Side-chain swaps in a minibinder against a Promicromonospora protein

The target was a polyketide cyclase/dehydrase/lipid transport protein from Promicromonospora.

Target sequence: MTAVRFHLDSTLAPSAAMRVLTDFSPARAEAWPTIDADHLTVHAQGDSWAEVTEGTAAAWERARYEWDDERGRVDITTLDSKVFGPGGGWVFQVSPDGDGSRIDVELTRRPQTFQRKLLAALLPLVGPASLSKSFAGPLQAR

Starting binder: DRVEDAAKLFAKTMAFVEGAEKGNLDEKQLKEILKEAKELVEKYGDEGESKEETKDYIVDEFEEAYEEYKEENQ

Predicted starting complex, target first:
């Protein structure tokens, strides 16, 4: 199991940050640079959960989102991933920080094949700074 | 930059696996990938993380996966 951890300091209030993370309207593909419009499919959703496939042709994931607005927490279980296969996922923990938010992020992967195991072992080379840059725009982080 | 360096090493790793799956297990290429990974860890280290522990993690995961692969394909 490979894990990467980092945080973001967002100017968004906690409820606004939660909405950015859990908005699955077509606007999501415009807001998130890692999501192409033709690679965003909402398979099902409820009041505090969703199952989606999102990303790009080269790096899509099918995932189950579950969130708790009172706790400021989003749990994302990877059901399938083109690069890493099923297993692991993301956790976002949103906490108040002045007028904005601190967002703690953890990524885990559970690769099953030889190639995926080697690629997952190299995830630390990408590092928190590179991953946080991908989220900085949508989450208005500095 | 860090992302470009990592992406190049991911590509080398994918090429190694493709060769191994065709019957060309190039252990010299594997050693070179690990050497480069350690160099990148040293160059770009993360706050709050030991560089030596990160290098050991990568080596251990590579060696474990490689030995498992050899057993399954020998």
């Amino acid at each position: 199991m490979t894990a990467v951890r980092f945080h973001l300091d967002s100017t968004l209030a906690p409820s606004a940050a939660m909405r950015v993370l859990t908005d699955f309207s077509p606007a999501r593909a415009e807001a998130w640079p890692t999501i192409d419009a033709d690679h965003l499919t909402v398979h099902a959703q409820g009041d505090s959960w969703a199952e989606v496939t999102e990303g790009t042709a080269a790096a899509w994931e099918r995932a189950r989102y579950e969130w708790d607005d009172e706790r400021g927490r989003v749990d994302i279980t990877t059901l399938d991933s083109k690069v890493f296969g099923p297993g692991g996922g993301w956790v976002f923990q949103v906490s108040p920080d002045g007028d904005g938010s601190r967002i703690d992020v953890e990524l885990t992967r559970r690769p099953q094949t030889f190639q995926r195991k080697l690629l997952a072992a190299l995830l630390p080379l990408v590092g928190p700074a590179s991953l946080s840059k991908s989220f900085a725009g949508p989450l208005q982080a500095r | 930059d860090r992302v470009e360096d990592a992406a190049k090493l991911f590509a080398k790793t994918m090429a190694f696996v493709e060769g191994a799956e065709k019957g060309n297990l190039d252990e010299k290429q594997l050693k070179e990938i690990l050497k480069e990974a350690k160099e990148l860890v040293e160059k770009y280290g993360d706050e709050g993380e030991s560089k030596e522990e990160t290098k050991d993690y990568i080596v251990d995961e590579f060696e474990e996966a490689y030995e498992e692969y050899k057993e399954e394909n020998q």

All structures here were modeled, and the binding outcomes drawn from them are predictions, not measurements.

Step 1. L9N/F10W/I58K changed binder residues in helices 1 and 3. L9 had packed against the target's L122, F10 against L119 and L122, and I58 against L125. The variant scored far below its parent, the starting design, and had no reliable pose. Polar side chains probably suited these target leucines poorly, though the bulkier tryptophan may also have mattered.

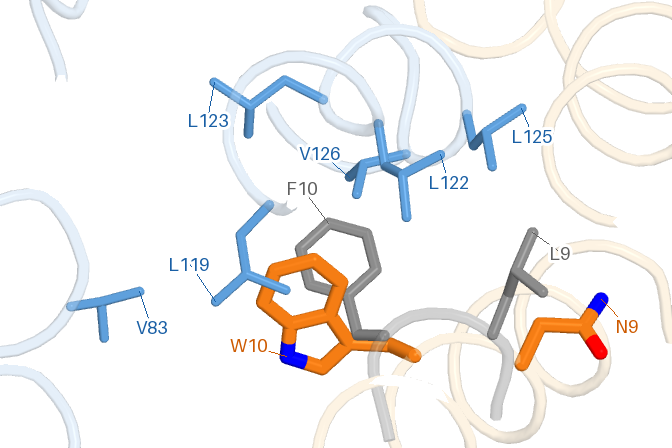
F10W and L9N, overlaid on the parent's pose near target L119, L122 and L125, with old side chains gray, new ones orange and target residues blue. Throughout, dashed lines are the polar contacts of just the one model drawn; the text goes by what most predictions agree on, which may be fewer bonds.

Step 2. F10M/L40V replaced the ring resting on target L119 and L122 and shortened a helix 2 leucine touching target L125. The pair was computed to be unfavorable. Both new residues kept those partners, but binder T13 lost target L118 and binder V17 lost target F114. Less bulky side chains may have supported the surrounding packing less well.

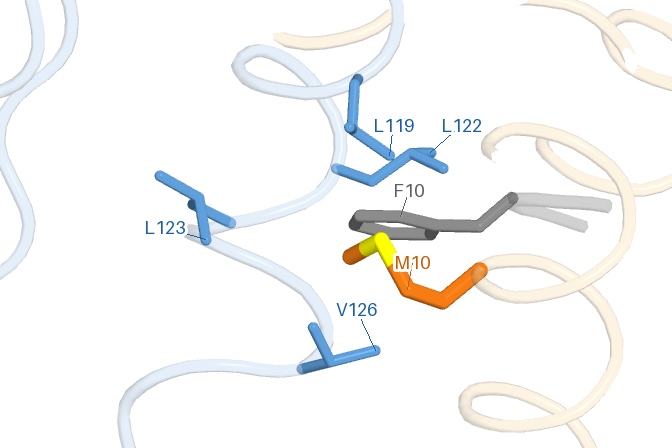
F10M beside target L119, L122, L123 and V126.

Step 3. R2K/V3A/F62W altered the binder's N-terminal loop and helix 3. R2 had hydrogen-bonded to the target backbone at P124, L125 and V126, V3 had grazed S130, and F62 had lain against L118, A121 and L122. This scored below the parent, with an uncertain placement. Lysine's more limited hydrogen bonding or crowding by tryptophan could have been responsible.

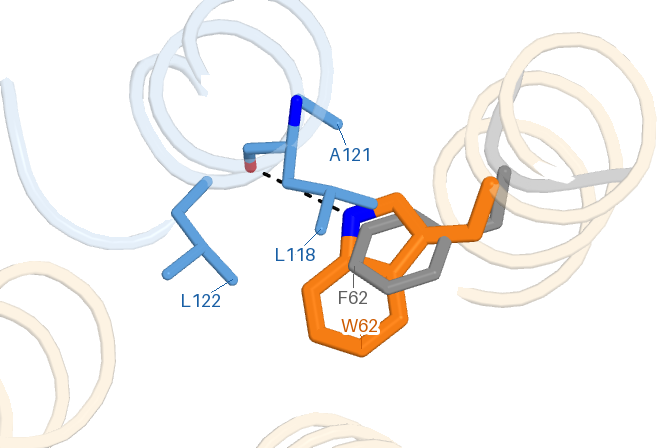
F62W near target L118, A121 and L122.

Step 4. R2M/F16E exchanged the same arginine along with a helix 1 ring that touched target F114 and L118. The computed effect was strongly unfavorable, and no dependable pose emerged. Methionine could not supply arginine's side-chain hydrogen bonds, and glutamate brought charge to a nonpolar patch, so either swap was a plausible cause.

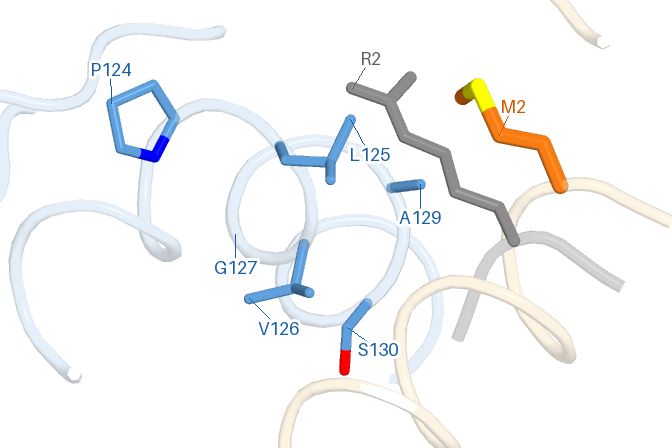
R2M near target P124, L125, V126 and S130.

Step 5. In T13L/M14I/V41R/A65L, binder T13 had contacted target L118 and L119, M14 had met Q115 and L119, V41 had brushed L125, and A65 had faced F114 and K117. The design scored far below the parent and could not be placed with confidence. Crowding by the leucines, or an arginine near target L125, might explain this.

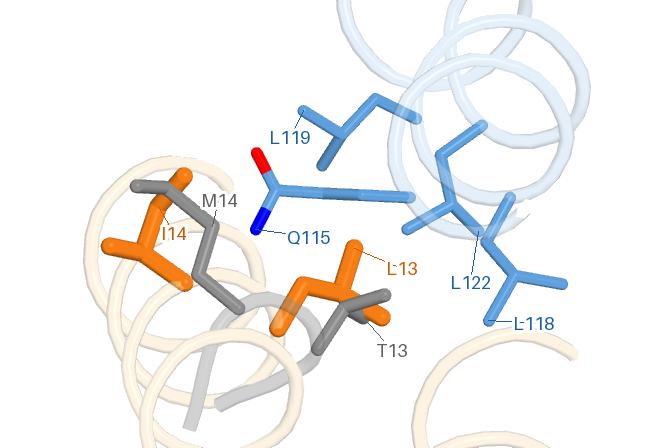
T13L and M14I overlaid on the parent's pose, with target Q115, L118, L119 and L122.

Step 6. G45I/D46A changed neighbors in binder helix 2, where G45 had no stable target contact and D46 touched target P128. It scored above the parent and was carried forward. Neither new residue held a contact, but the pose shifted: binder F10 reached target L123, and A20 and E21 reached Q115, while binder R2 lost backbone hydrogen bonds to P124 and L125. The benefit was probably indirect, perhaps because both replacements favor a helix more than the originals.

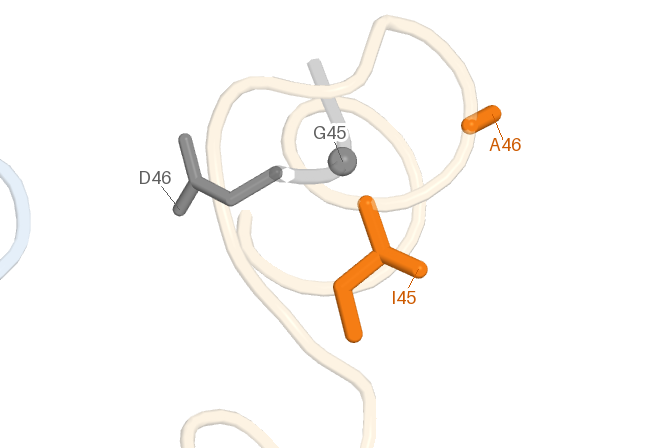
G45I and D46A, with the old binder overlaid on the new pose and no target residue near enough to draw.

Step 7. T13W/V17E/E21M ran along binder helix 1. T13 had sat against target L118, L119 and L122, V17 against Q115 and L119, and E21 had touched Q115 and formed a salt bridge with R116. The set was computed to be highly unfavorable, leaving the pose unresolved. It removed the salt bridge's acid and put bulk and charge beside target L119, any of which could have hurt.

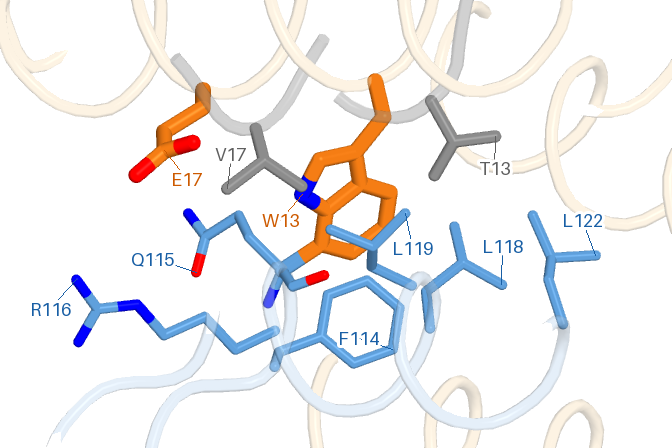
T13W and V17E near target Q115, R116, L118, L119 and L122.

Step 8. F10Y/T13V/F62W/Y69F involved binder F10, which now touched target F84, L119, L122, L123 and V126, and T13, on L118, L119 and L122. In helix 3, F62 met target L118, A121 and L122, and Y69 met F114. The result scored below the parent. Y10 kept only target L119, V13 only L118, and F69 stayed on F114. W62 packed on L118 and hydrogen-bonded to its backbone. Lost packing around target L122, plus the broken salt bridge to R116, likely outweighed that bond.

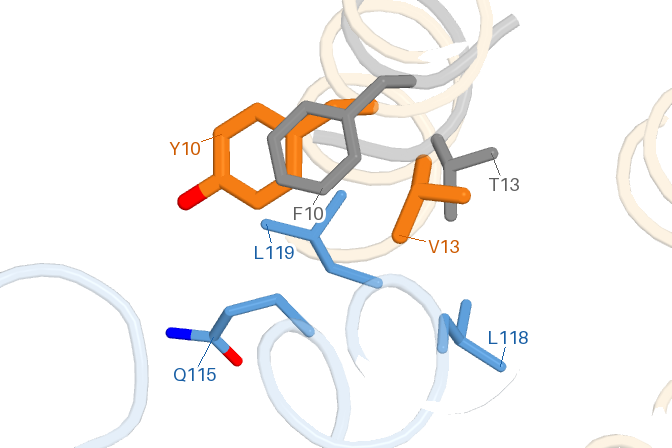
F10Y and T13V with target Q115, L118 and L119, the old binder overlaid on the new pose.

Step 9. A6S/M14W changed helix 1 residues touching target V126 and L119, respectively. It scored about level with the parent, which was retained. S6 stayed on V126, and W14 reached target V83 as well as L119. There appeared to be room for a large ring here, but the added contacts brought no net predicted gain.

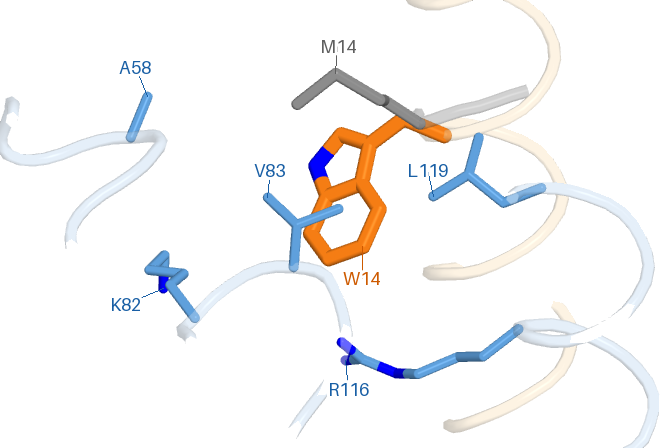
M14W near target V83, R116 and L119.

Step 10. A20M/A65V/E68K acted where binder A20 touched target Q115, A65 touched F114 and L118, and E68 formed a salt bridge with K117. The combination was computed to be favorable and became the parent. M20 and V65 kept their partners, K68 lay against target F114, and binder F16 and V17 gained L118. Fuller nonpolar packing may have more than repaid the lost salt bridge, though no swap was tested alone.

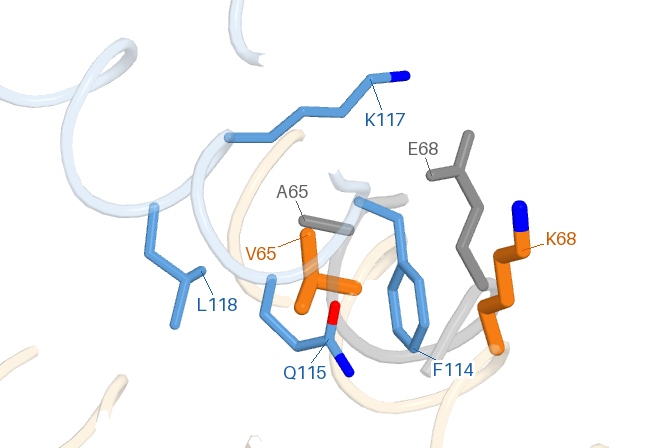
A65V and E68K with target F114, Q115, K117 and L118.

Step 11. Of the binder residues in A6P/N24E/T54L/Y66W, A6 had touched target V126 and T54 had touched P124 and L125, while N24 and Y66 had no lasting target contact. The variant scored above the parent and replaced it. P6 and L54 held the same partners, and E24 and W66 stayed off the target. Leucine plausibly matched that nonpolar surface better than threonine, but effects on the binder's own fold could equally have contributed.

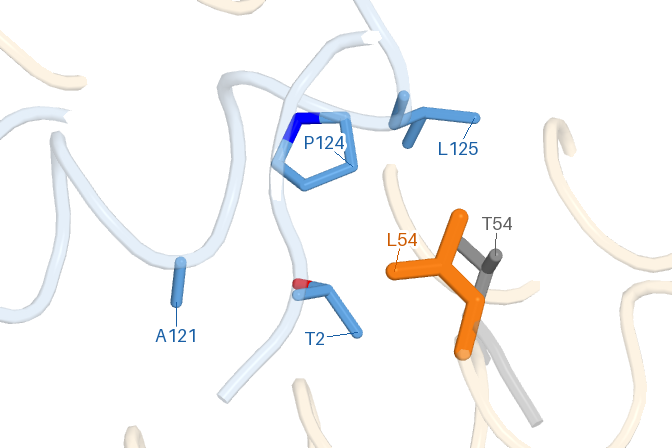
T54L near target T2, A121, P124 and L125.

Step 12. A37D/Y57Q/E64R/K68R came next. Binder A37 had lightly touched target L122 and L125, Y57 had packed on A121, K68 had packed on F114, and E64 had no regular partner. Scoring far below the parent, the variant lacked a credible pose. An aspartate tucked beside leucines and the removal of the tyrosine ring were both possible causes.

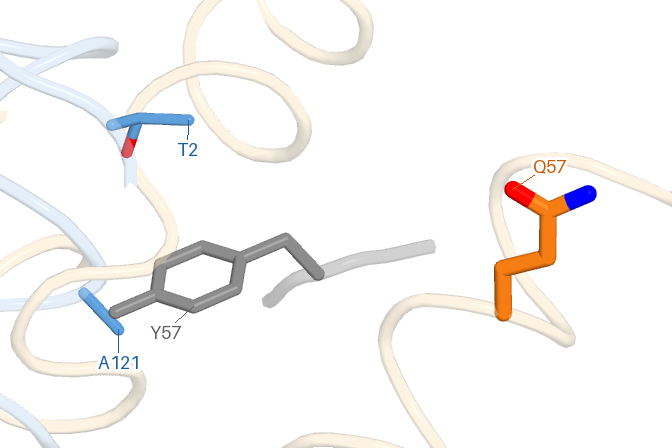
Y57Q overlaid on the parent's pose, with target T2 and A121.

Step 13. R2K/E61R/E64A/K68R rearranged the binder's charges. R2 now only skimmed target A129, E61 rested on A121, E64 was free of the target, and K68 met F114. The swaps were computed to be very unfavorable. K2 and A64 made no stable contact, R61 scarcely reached target L118 and A121, and R68 stayed on F114. Binder V65 lost target K117, and V3 lost A129 and K133. A more positive helix 3 may have been repelled by target K117.

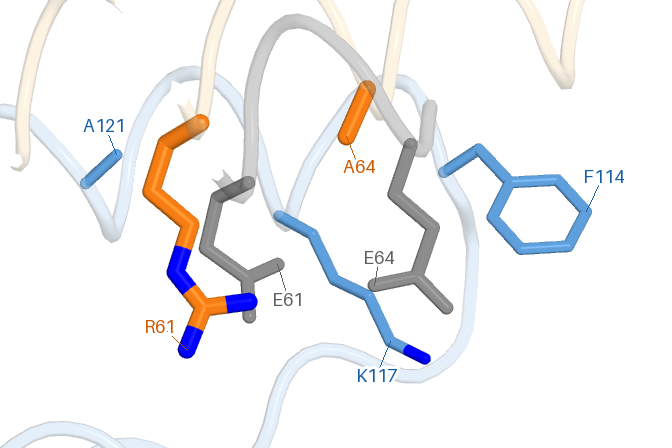
E61R and E64A near target F114, K117 and A121.

Step 14. F10Y/T13I/M20F/K68Y enlarged or reshaped several contacting residues. Binder F10 had covered target L119, L123 and V126, T13 had met L119 and L122, M20 had met Q115, and K68 had met F114. This scored far below the parent, and the model settled on no convincing pose. The added bulk may have exceeded the available space.

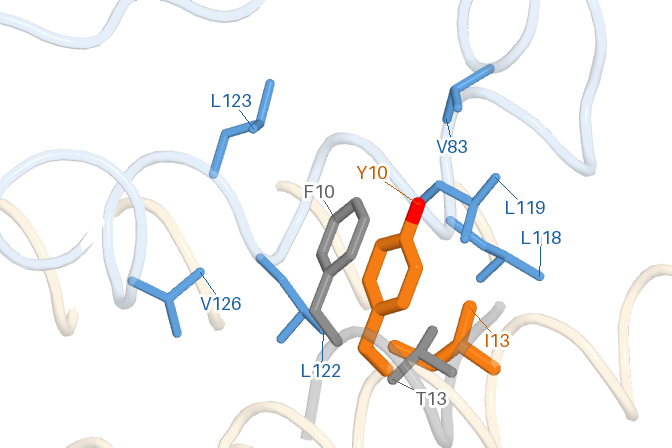
F10Y and T13I near target L118, L119, L122, L123 and V126.

Step 15. F10Y/L40A added a hydroxyl to the binder ring on target L119, L123 and V126 and trimmed the leucine on target L125. The computed outcome was unfavorable. Both positions kept their partners, although binder V3 lost target A129 and K133. The contacts explained little, but a partly buried hydroxyl or thinner coverage of L125 could have been costly.

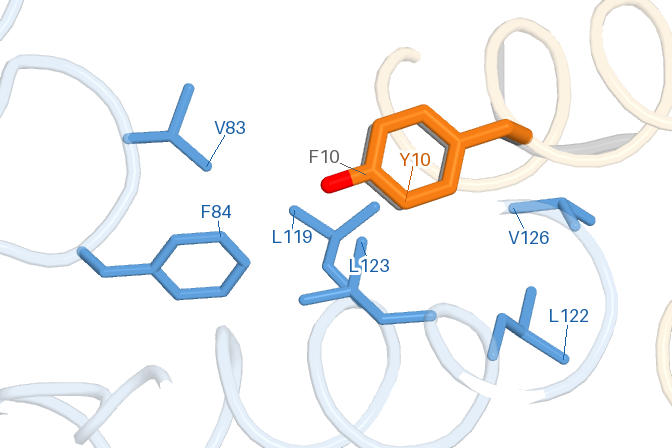
F10Y with target V83, L119, L122, L123 and V126.

Step 16. F10L/L30V/V41L/V65Y again changed binder F10, on target L119, L123 and V126. L30 had grazed target L118, V41 had touched L125, and V65 had contacted F114, K117 and L118. The design scored well below the parent, a large drop, with no trustworthy pose. Leucine may have underfilled the ring's site, or tyrosine overfilled position 65.

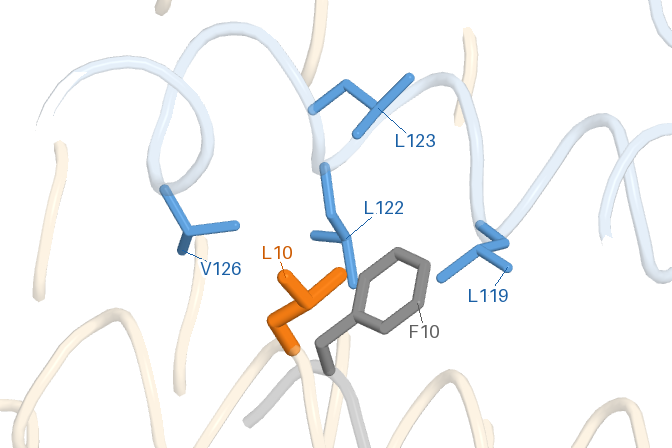
F10L beside target L119, L122, L123 and V126.

Step 17. V17T/E18D changed neighbors in binder helix 1. V17 had packed against target Q115, R116, L118 and L119, and E18 had just reached R116. The pair scored below the parent. D18 formed a salt bridge with target R116, but T17 kept only L118. Replacing a methyl with a hydroxyl probably cost more in packing than the charge pair returned.

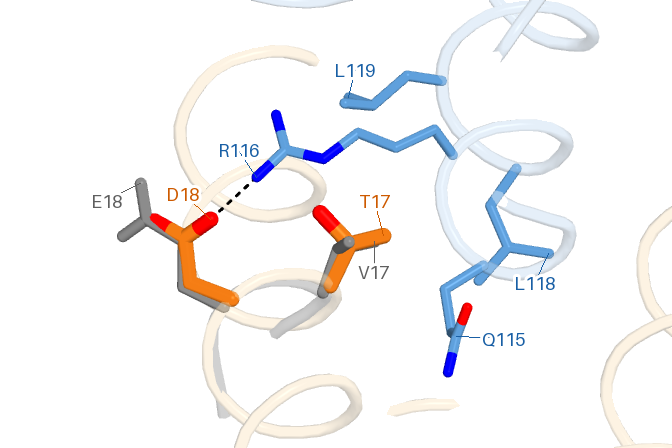
V17T and E18D with target Q115, R116, L118 and L119.

Step 18. A7D/L25A swapped a helix 1 alanine and a loop leucine of the binder, neither in steady contact with the target. It was computed to be favorable and was kept. D7 hydrogen-bonded to target S130, A25 remained off the target, and binder M20 gained L118. The new bond at the interface's edge may have helped, although the loop change could not be separated from it.

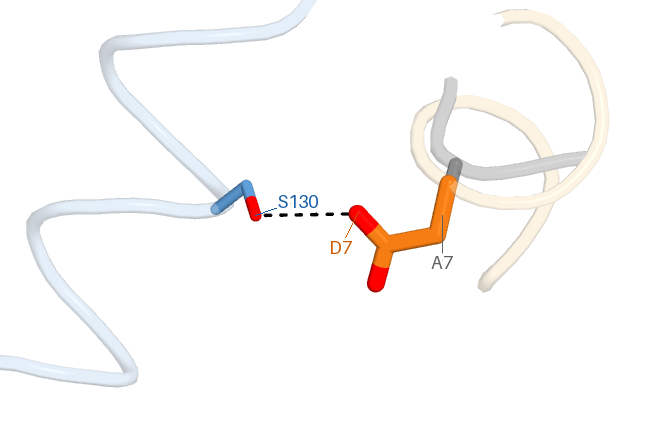
A7D beside target S130.

The step 18 design was the best overall. It combined the swaps from steps 6, 10, 11 and 18, scored far above the start, and had a confidently predicted interface.

Final binder: DRVEDPDKLFAKTMAFVEGMEKGEADEKQLKEILKEAKELVEKYIAEGESKEELKDYIVDEFEEVWEKYKEENQ

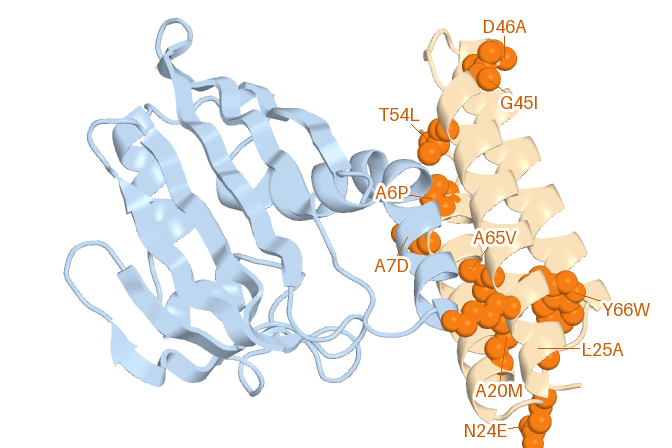
The final complex, with the target pale blue, the binder pale orange and side chains that differ from the start as orange spheres.

The predictions favored mostly nonpolar coverage of the target's helical stretch from F114 to V126. On binder helix 1, that meant F10 against target L119, L123 and V126, a compact T13 against L119 and L122, F16 against L118, and V17 and M20 near Q115 and L118. Binder L40, V41, L54 and I58 covered target L125, F62 met L118 and L122, and V65, K68 and Y69 surrounded F114. Polar partners fitted at the margins, with binder D7 at target S130, E21 at R116 and Y57 at T2.

The predictions disfavored charged residues facing the target's leucines, shorter side chains at binder position 40, a polar residue at 17, and a more positive helix 3. Every variant that replaced binder F10, T13 or F62 scored below its parent, while position 14 tolerated tryptophan and position 65 took valine, with larger residues there appearing only in losing variants. Because swaps always came in groups, these preferences remained inferences.